# Reading a nanobody interface on FliG, edit by edit

The target is a bacterial protein containing the C-terminal domain of the flagellar motor switch protein FliG: MGSLDKTTESMILSSIDGIDPDVANEIRKLRFKFEDVQKIDDEGIRLILREVSSEDLLVALKTASDELKIKIFTNMSDRIANMLQEDLKLLGPTKISAVEKAQQKIVSICRHLEENGTIMIGQGEALV

The starting binder is a nanobody of 121 residues: QVQLVESGGGLVQPGGSLRLSCAASGITSGYNAMGWYRQAPGKQRELVARSISDDLSAYADSVKGRFTISRDNDKSTVYLQMNSLKPEDTAVYYCNINIFDKLDLDLTDSWGQGTQVTVSS

In silico complex, binder last:
Amino acid sequence: MGSLDKTTESMILSSIDGIDPDVANEIRKLRFKFEDVQKIDDEGIRLILREVSSEDLLVALKTASDELKIKIFTNMSDRIANMLQEDLKLLGPTKISAVEKAQQKIVSICRHLEENGTIMIGQGEALV
Amino acid sequence: QVQLVESGGGLVQPGGSLRLSCAASGITSGYNAMGWYRQAPGKQRELVARSISDDLSAYADSVKGRFTISRDNDKSTVYLQMNSLKPEDTAVYYCNINIFDKLDLDLTDSWGQGTQVTVSS
């Protein structure tokens, strides 16, 4: 039953695309969450990483899935990735609100880059 | 070319305190994490503390609560306040700076020549 919500959402967005693509795109932007960053292609990830501060990235990764961490770390040099992984291990307890704030900054960067045409959010599963 | 100059090492009794300083020059790029590593004879160099930003630092478990890293960005200087020193803290302490090249998403680093800290009675 829970999987129908995602399938239903995708079908609704595809229907809205057929009627008004601008509305569908605005809904996709509103639904974009930090974990959705892993769905952005490697070129887009690298462009995002150029805009994100090291502090915000480190704090945001505290609660990130392994899949998202892998996506990010494979788009930087081994030296940076190893340093960030070491810092994550040694970083003490962090307030969830601080993690969420850092994640929202990254989501905002993603939305800005999408608005100016630099990256594509929600790519791949656009249906006609 | 980045150059690092360390100072403040020396001989101190157990329980004593020292403050290390590391002044950096030649920094021309953004994002600079500065920190301290140490190496005792016959051991691998290990991270002691890293200042990631003005408000965020990482510490080795062995020094948490005893050592404090701070930075003065106007002077491009990082400090390590070492309190409650133990014989196990005896090592050469190296300053390190990590410079992020955001265009290449790569790291370059520079190291000081080290300053000796000896803790013995």
């Amino acid at each position: 039953m829970g999987s129908l919500d995602k399938t239903t959402e995708s079908m609704i967005l595809s229907s809205i695309d057929g009627i008004d693509p601008d509305v569908a795109n605005e809904i996709r932007k509103l639904r974009f969450k930090f974990e959705d960053v892993q769905k952005i292609d490697d070129e887009g990830i690298r462009l995002i990483l150029r805009e994100v501060s090291s502090e915000d990235l480190l704090v945001a990764l505290k609660t990130a899935s392994d899949e998202l961490k892998i996506k990010i770390f494979t788009n930087m040099s081994d030296r940076i990735a190893n340093m960030l992984q070491e810092d994550l291990k040694l970083l003490g307890p962090t307030k969830i609100s601080a993690v969420e704030k850092a994640q929202q900054k990254i989501v905002s960067i993603c939305r800005h880059l999408e608005e100016n045409g630099t990256i594509m959010i929600g790519q791949g599963e656009a249906l006609v | 070319q980045v150059q690092l100059v360390e100072s403040g090492g020396g001989l101190v009794q157990p329980g004593g305190s020292l403050r290390l300083s590391c002044a950096a020059s030649g920094i021309t790029s953004g994002y600079n994490a500065m920190g301290w590593y140490r190496q005792a004879p016959g051991k691998q160099r290990e991270l002691v503390a890293r200042s990631i930003s003005d408000d965020l630092s990482a510490y080795a478990d062995s020094v948490k609560g005893r050592f404090t890293i701070s930075r003065d960005n106007d002077k491009s200087t990082v400090y390590l306040q070492m309190n409650s020193l133990k014989p196990e803290d005896t090592a050469v302490y190296y300053c390190n700076i990590n410079i992020f090249d955001k265009l290449d998403l790569d790291l370059t680093d520079s190291w000081g020549q080290g300053t000796q800290v000896t803790v013995s009675s």

The site is largely helical. On the target, Arg46, Arg50 and Arg79 supply positive charge, Glu55, Glu86 and Asp87 supply negative charge, and Leu58, Ile80, Met83 and Leu90 offer hydrophobic surface. Numbering runs sequentially along each chain, without an antibody scheme.

However believable they look, all structures and binding effects here are computed, and none is measured. Each trial edits the baseline, the best design so far.

## CDR3 and binder position 50

Trial 1 changes Phe100 to Lys in CDR3, and the score is about level. The ring packed against target Ile80, whereas the lysine hydrogen-bonds to the backbone of target Leu49. Binder Lys102 also loses its bond to the backbone of target Val52, so gains and losses may cancel.

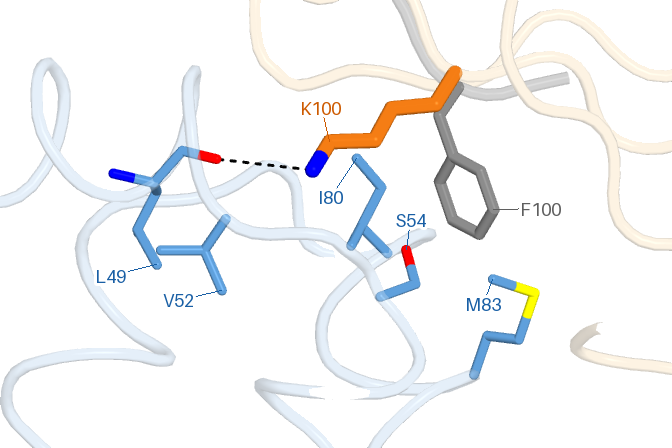
Phe100 to Lys near target Leu49, Ile80 and Met83, with the old side chain gray, the new one orange and target residues blue. Here and below, any dashes link polar atoms that lie close in one sampled model; the text goes by what most predictions agree on, which may be fewer bonds.

Trial 2, binder Arg50 to Leu in CDR2, is predicted to bind far more weakly. Arginine formed salt bridges with target Glu86 and Asp87, and with leucine the model finds no reliable binding arrangement. This acidic patch probably needs a positive partner.

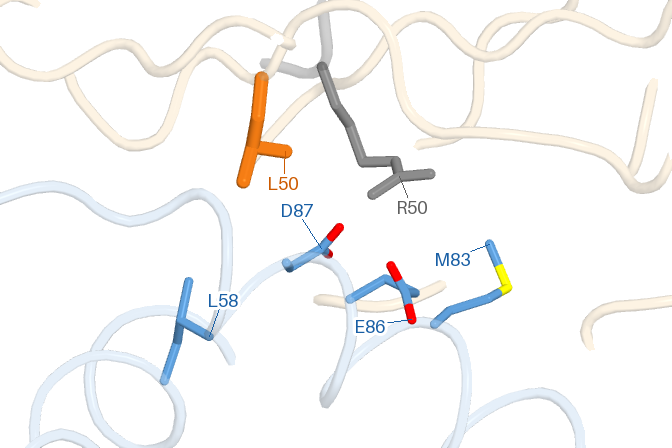
Binder Arg50 to Leu, with target Leu58, Met83, Glu86 and Asp87.

In trial 3, Leu107 to Tyr in CDR3 is superior by the score and enters the baseline. Both side chains lie against target Arg79, Ile80 and Met83, but position 107 now adds a backbone hydrogen bond to Arg79. That arginine's salt bridge moves from binder Asp109 to Asp106, while binder Asn98 slips away from Met83. The benefit may come from how the loop settles.

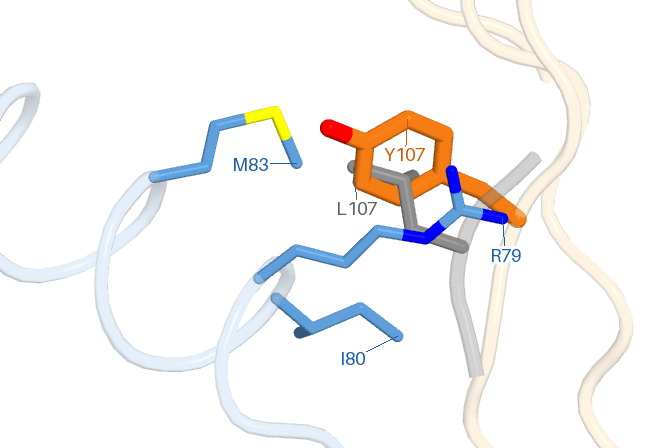
Leu107 to Tyr, with target Arg79, Ile80 and Met83.

Next door, trial 4 turns Thr108 to Glu and is inferior by the score. Either residue only grazes target Arg79, and binder Asp106 loses its salt bridge there. The extra acid may disturb an existing pair without forming its own.

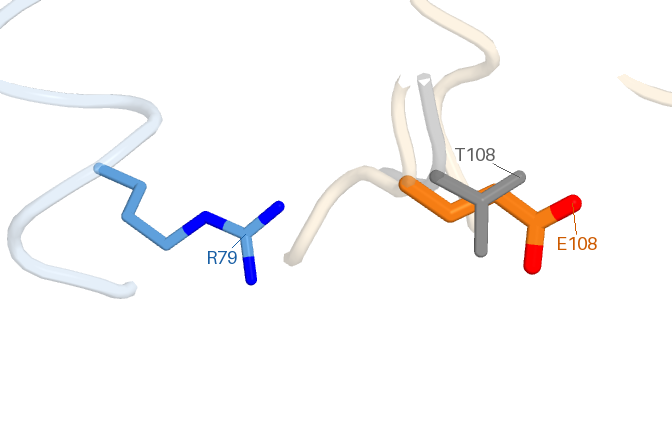
Thr108 to Glu, with target Arg79.

With binder Arg50 to Glu, trial 5 is predicted to bind much more weakly. Arginine rested on target Met83 and paired with Glu86 and Asp87, while the glutamate variant cannot be placed with confidence. Repulsion is plausible, but neutral leucine also fared badly, so losing arginine may be enough.

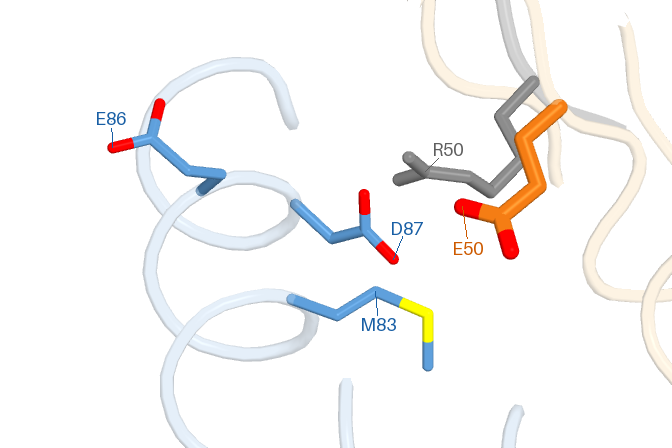
Binder Arg50 to Glu, with target Met83, Glu86 and Asp87.

Trial 6 takes Asn98 to Tyr in CDR3 and leaves the score essentially unchanged. A glancing contact with target Met83 becomes real packing, but binder Tyr31 leaves target Ser54, perhaps offsetting the gain.

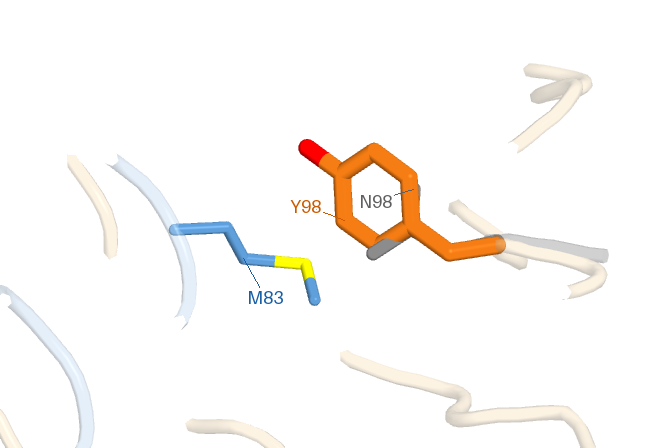
Asn98 to Tyr, with target Met83.

## Around target Ser54 and Glu55, and binder position 107

Trial 7, Leu56 to Pro in CDR2, is far inferior by the score. Leucine leaned on target Glu55 and Leu91, and the proline variant has no dependable modelled position on the target. Proline restricts the backbone and lacks an amide hydrogen, so it may distort the loop as well as remove packing.

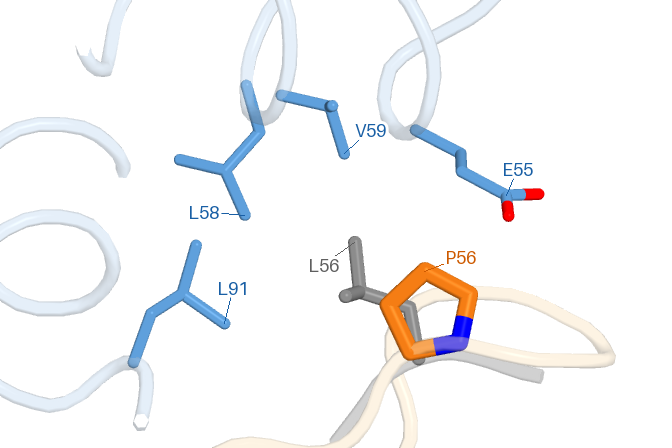
Leu56 to Pro, laid onto the earlier design's pose, with target Glu55, Leu58, Val59 and Leu91.

Trial 8 changes Tyr31 to Glu in CDR1, is predicted to bind far more tightly, and becomes the baseline. Tyrosine simply rested on target Ser54. Glutamate fits against target Ser53 and Ser54 and hydrogen-bonds to both the side chain and backbone of Ser54, while binder Asn98 regains target Met83. A carboxylate is a good acceptor for hydroxyl and amide groups, which likely explains the fit.

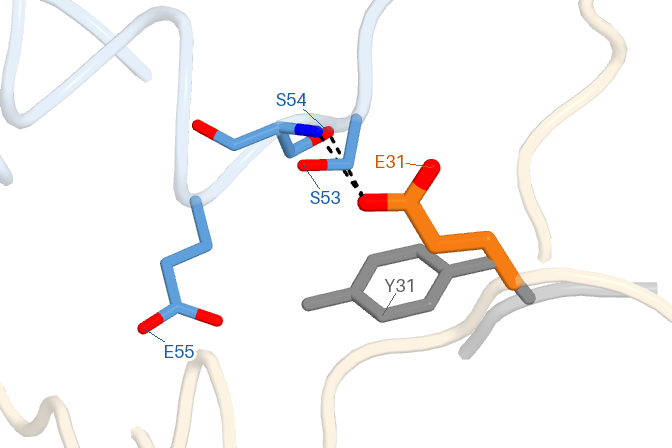
Tyr31 to Glu, with target Ser53, Ser54 and Glu55.

Trial 9 reverts Tyr107 to Leu, and the score hardly moves. Leucine keeps the same packing and the backbone bond to target Arg79, so neither requires the ring. Elsewhere, binder Arg50 regains its salt bridge to target Glu86, while binder Leu56, Ala58 and Phe100 shed some packing. Tyrosine stays, although its earlier advantage is not evident with Glu31 present.

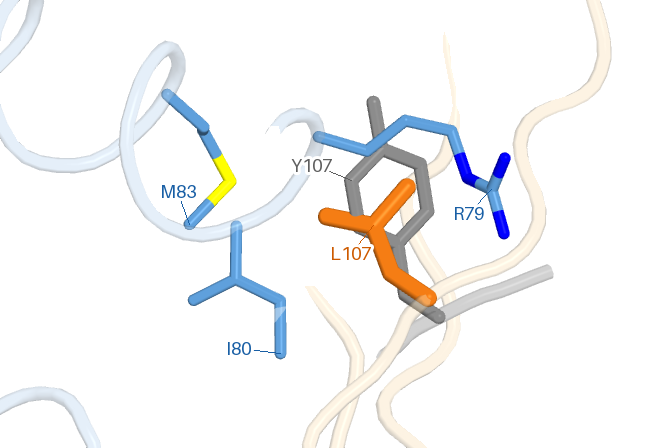
Tyr107 to Leu, with target Arg79, Ile80 and Met83.

In trial 10, binder Ser53 to Ala in CDR2 is predicted to bind about as tightly as the baseline. Alanine still touches target Glu55 but gives up the hydrogen bond. Binder Asp55 also no longer sits close to that like charge, which may compensate.

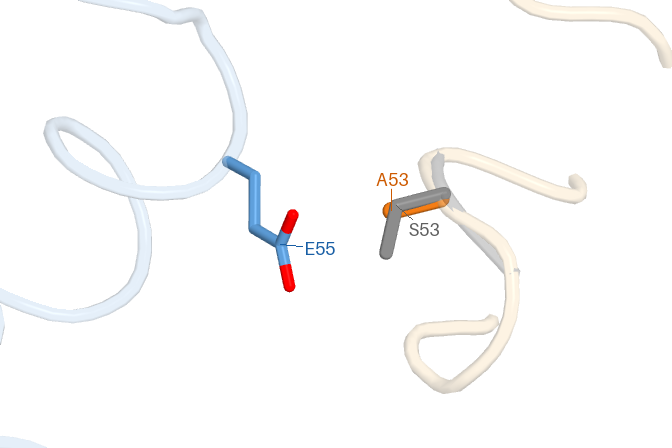
Binder Ser53 to Ala, with target Glu55.

Shortening Glu31 to Asp in trial 11 gives a design that is inferior by the score. Aspartate keeps a hydrogen bond to target Ser54 but loses the backbone bond and the packing on both target serines. Binder Leu56 also leaves target Glu55. The charge is the same, so reach appears to matter.

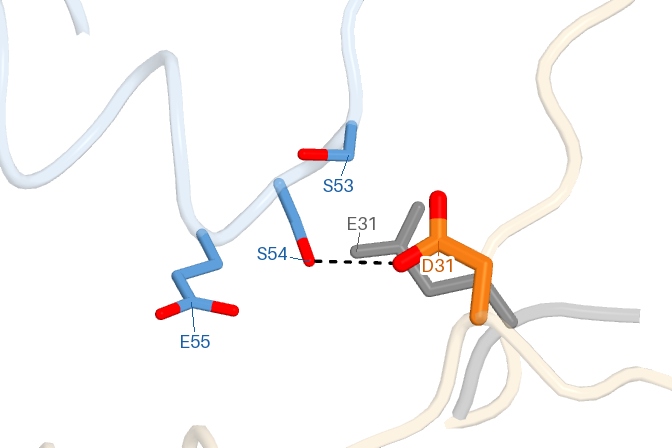
Glu31 to Asp, with target Ser53, Ser54 and Glu55.

Trial 12, Glu31 to Arg, is predicted to bind more weakly. Arginine touches target Ser53 but makes no hydrogen bond to Ser54. Binder Ala58, Phe100 and Lys102 lose contacts too, though binder Asp109 pairs with target Arg79. Taken together, the variants at 31 suggest a need for a good acceptor with enough length.

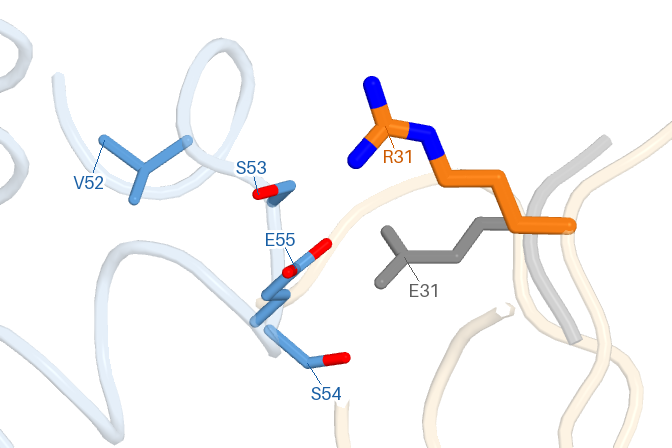
Glu31 to Arg, with target Val52, Ser53, Ser54 and Glu55.

## CDR2 and its neighboring loops

Trial 13 enlarges Ala58 to Val in CDR2, proves superior by the score, and is carried forward. Alanine met target Asp87 and Leu90, and valine also reaches Leu91. Binder Ile52 gains target Ser54, while binder Leu56 loses target Val59 and binder Asn98 loses target Met83. The added methyl groups probably cover the leucine pair more fully.

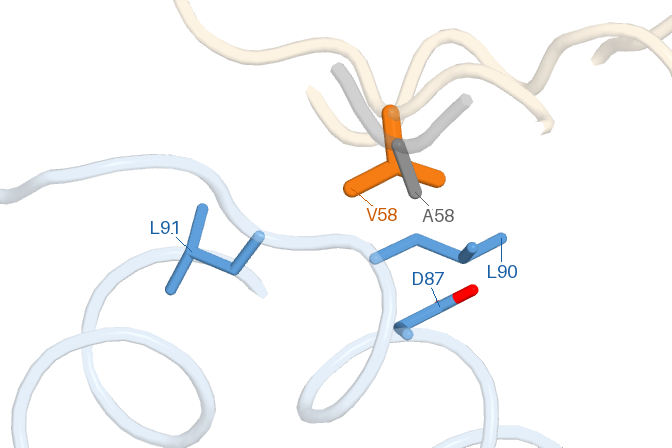
Ala58 to Val, with target Asp87, Leu90 and Leu91.

For trial 14, Phe100 to Ile in CDR3, predicted binding is about the same. The ring packed on target Ile80 and Met83, whereas isoleucine merely brushes Ser54 and Ile80. As with lysine, the ring seems dispensable despite its contacts.

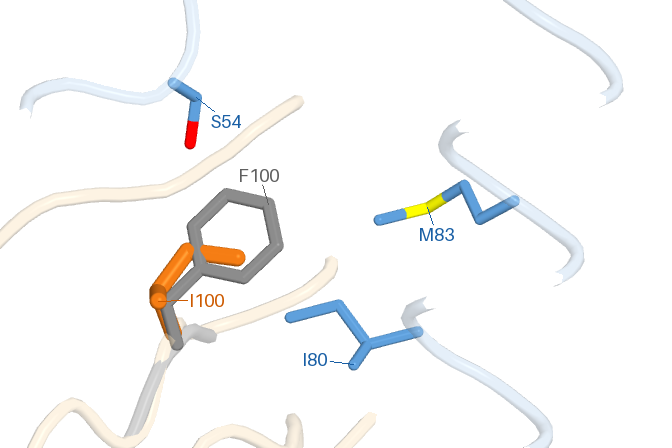
Phe100 to Ile, with target Ser54, Ile80 and Met83.

Ala33 to Ile in CDR1, trial 15, also scores on a par with the baseline. Alanine had no consistent target contact, and isoleucine only skims target Ser54, which binder Ile52 now leaves. The bulk seems to add little useful surface.

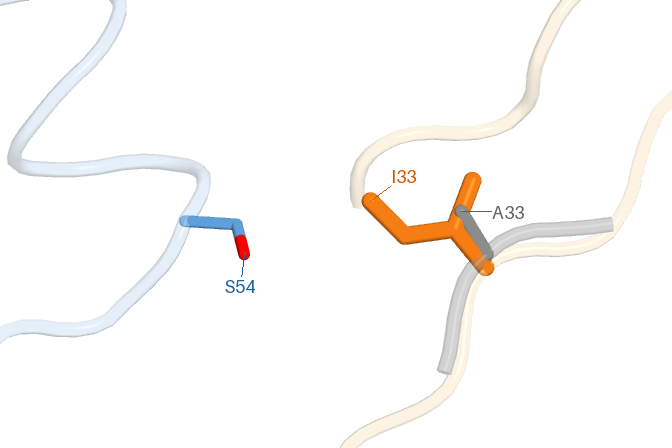
Ala33 to Ile, with target Ser54.

Trial 16 switches binder Asp55 to Lys in CDR2, with no appreciable change in score. Reversing a charge near target Glu55 could in principle help, but both residues make only marginal contact and no salt bridge forms.

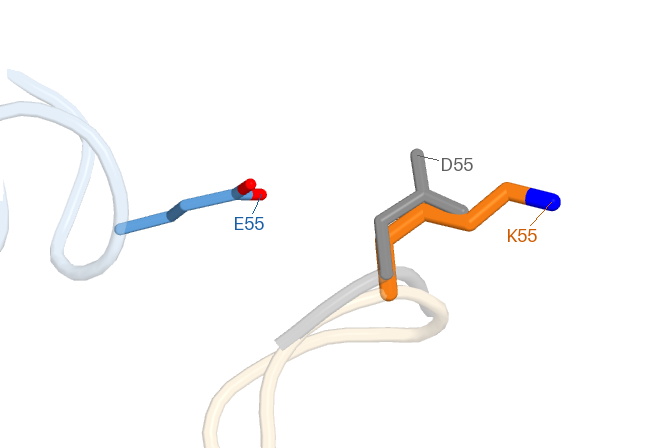
Binder Asp55 to Lys, with target Glu55.

## CDR3 along target Arg50 and Ser77

Trial 17 changes Asp106 to Ser and is predicted to bind more weakly. Aspartate hydrogen-bonded to target Ser77 and paired with Arg79, whereas serine holds no lasting contact. Binder Leu105 loses both its packing on target Met76 and its backbone bond to Ser77. Binder Asp109 takes over Arg79, apparently without making up the loss, which suggests that Asp106 helps seat this whole stretch.

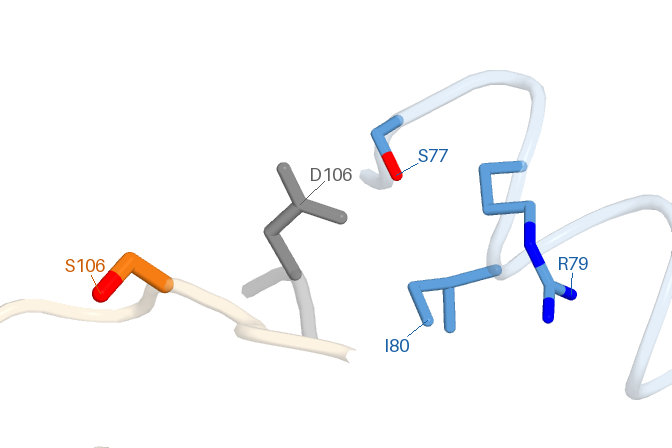
Asp106 to Ser, with target Ser77, Arg79 and Ile80.

In trial 18, Leu103 to Met comes out roughly even by the score. The backbone hydrogen bond to target Arg50 survives, and methionine adds packing on that residue to no clear benefit. The main chain probably does the useful work here.

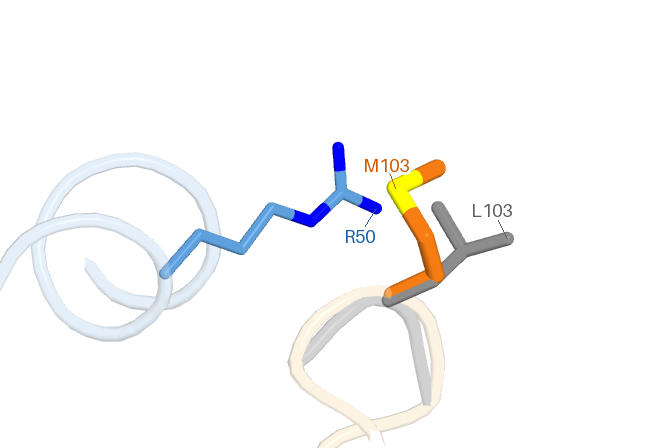
Leu103 to Met, with target Arg50.

## The whole interface

The best design comes from trial 13 and combines Leu107 to Tyr, Tyr31 to Glu and Ala58 to Val. It has a confidently modelled interface and is predicted to bind far more tightly than the start.

Its sequence is: QVQLVESGGGLVQPGGSLRLSCAASGITSGENAMGWYRQAPGKQRELVARSISDDLSVYADSVKGRFTISRDNDKSTVYLQMNSLKPEDTAVYYCNINIFDKLDLDYTDSWGQGTQVTVSS

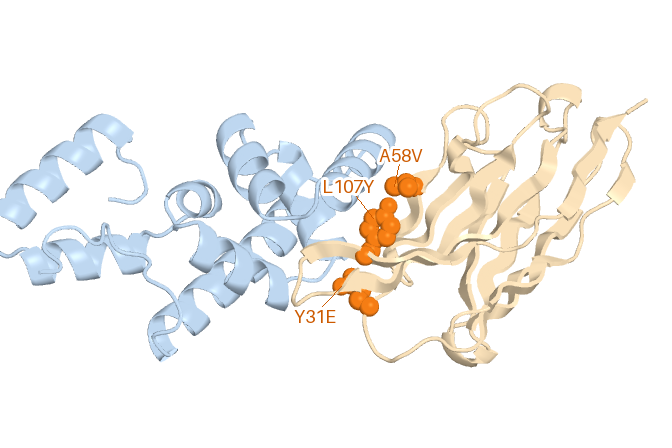
The final complex, with the target pale blue, the binder pale orange and the side chains that differ from the start as orange spheres.

The predictions favor a binder with three polar anchors. Arg50 faces the target's acidic Glu86 and Asp87, Glu31 reaches the side chain and backbone of target Ser54, and Asp106 engages target Ser77 and Arg79.

Around these, they favor hydrophobic packing: valine at binder position 58 against target Leu90 and Leu91, leucine at 56, and tyrosine or leucine at 107 across target Arg79, Ile80 and Met83. The CDR3 backbone also bonds to the target at positions 103, 105 and 107. Binder positions 33, 53, 55, 98, 100 and 103 tolerate the substitutions tried, without clear gain.

The computed results argue against removing the binder's positive charge at 50, putting proline at 56, shortening or reversing the acid at 31, trading the acid at 106 for serine, or adding glutamate at 108.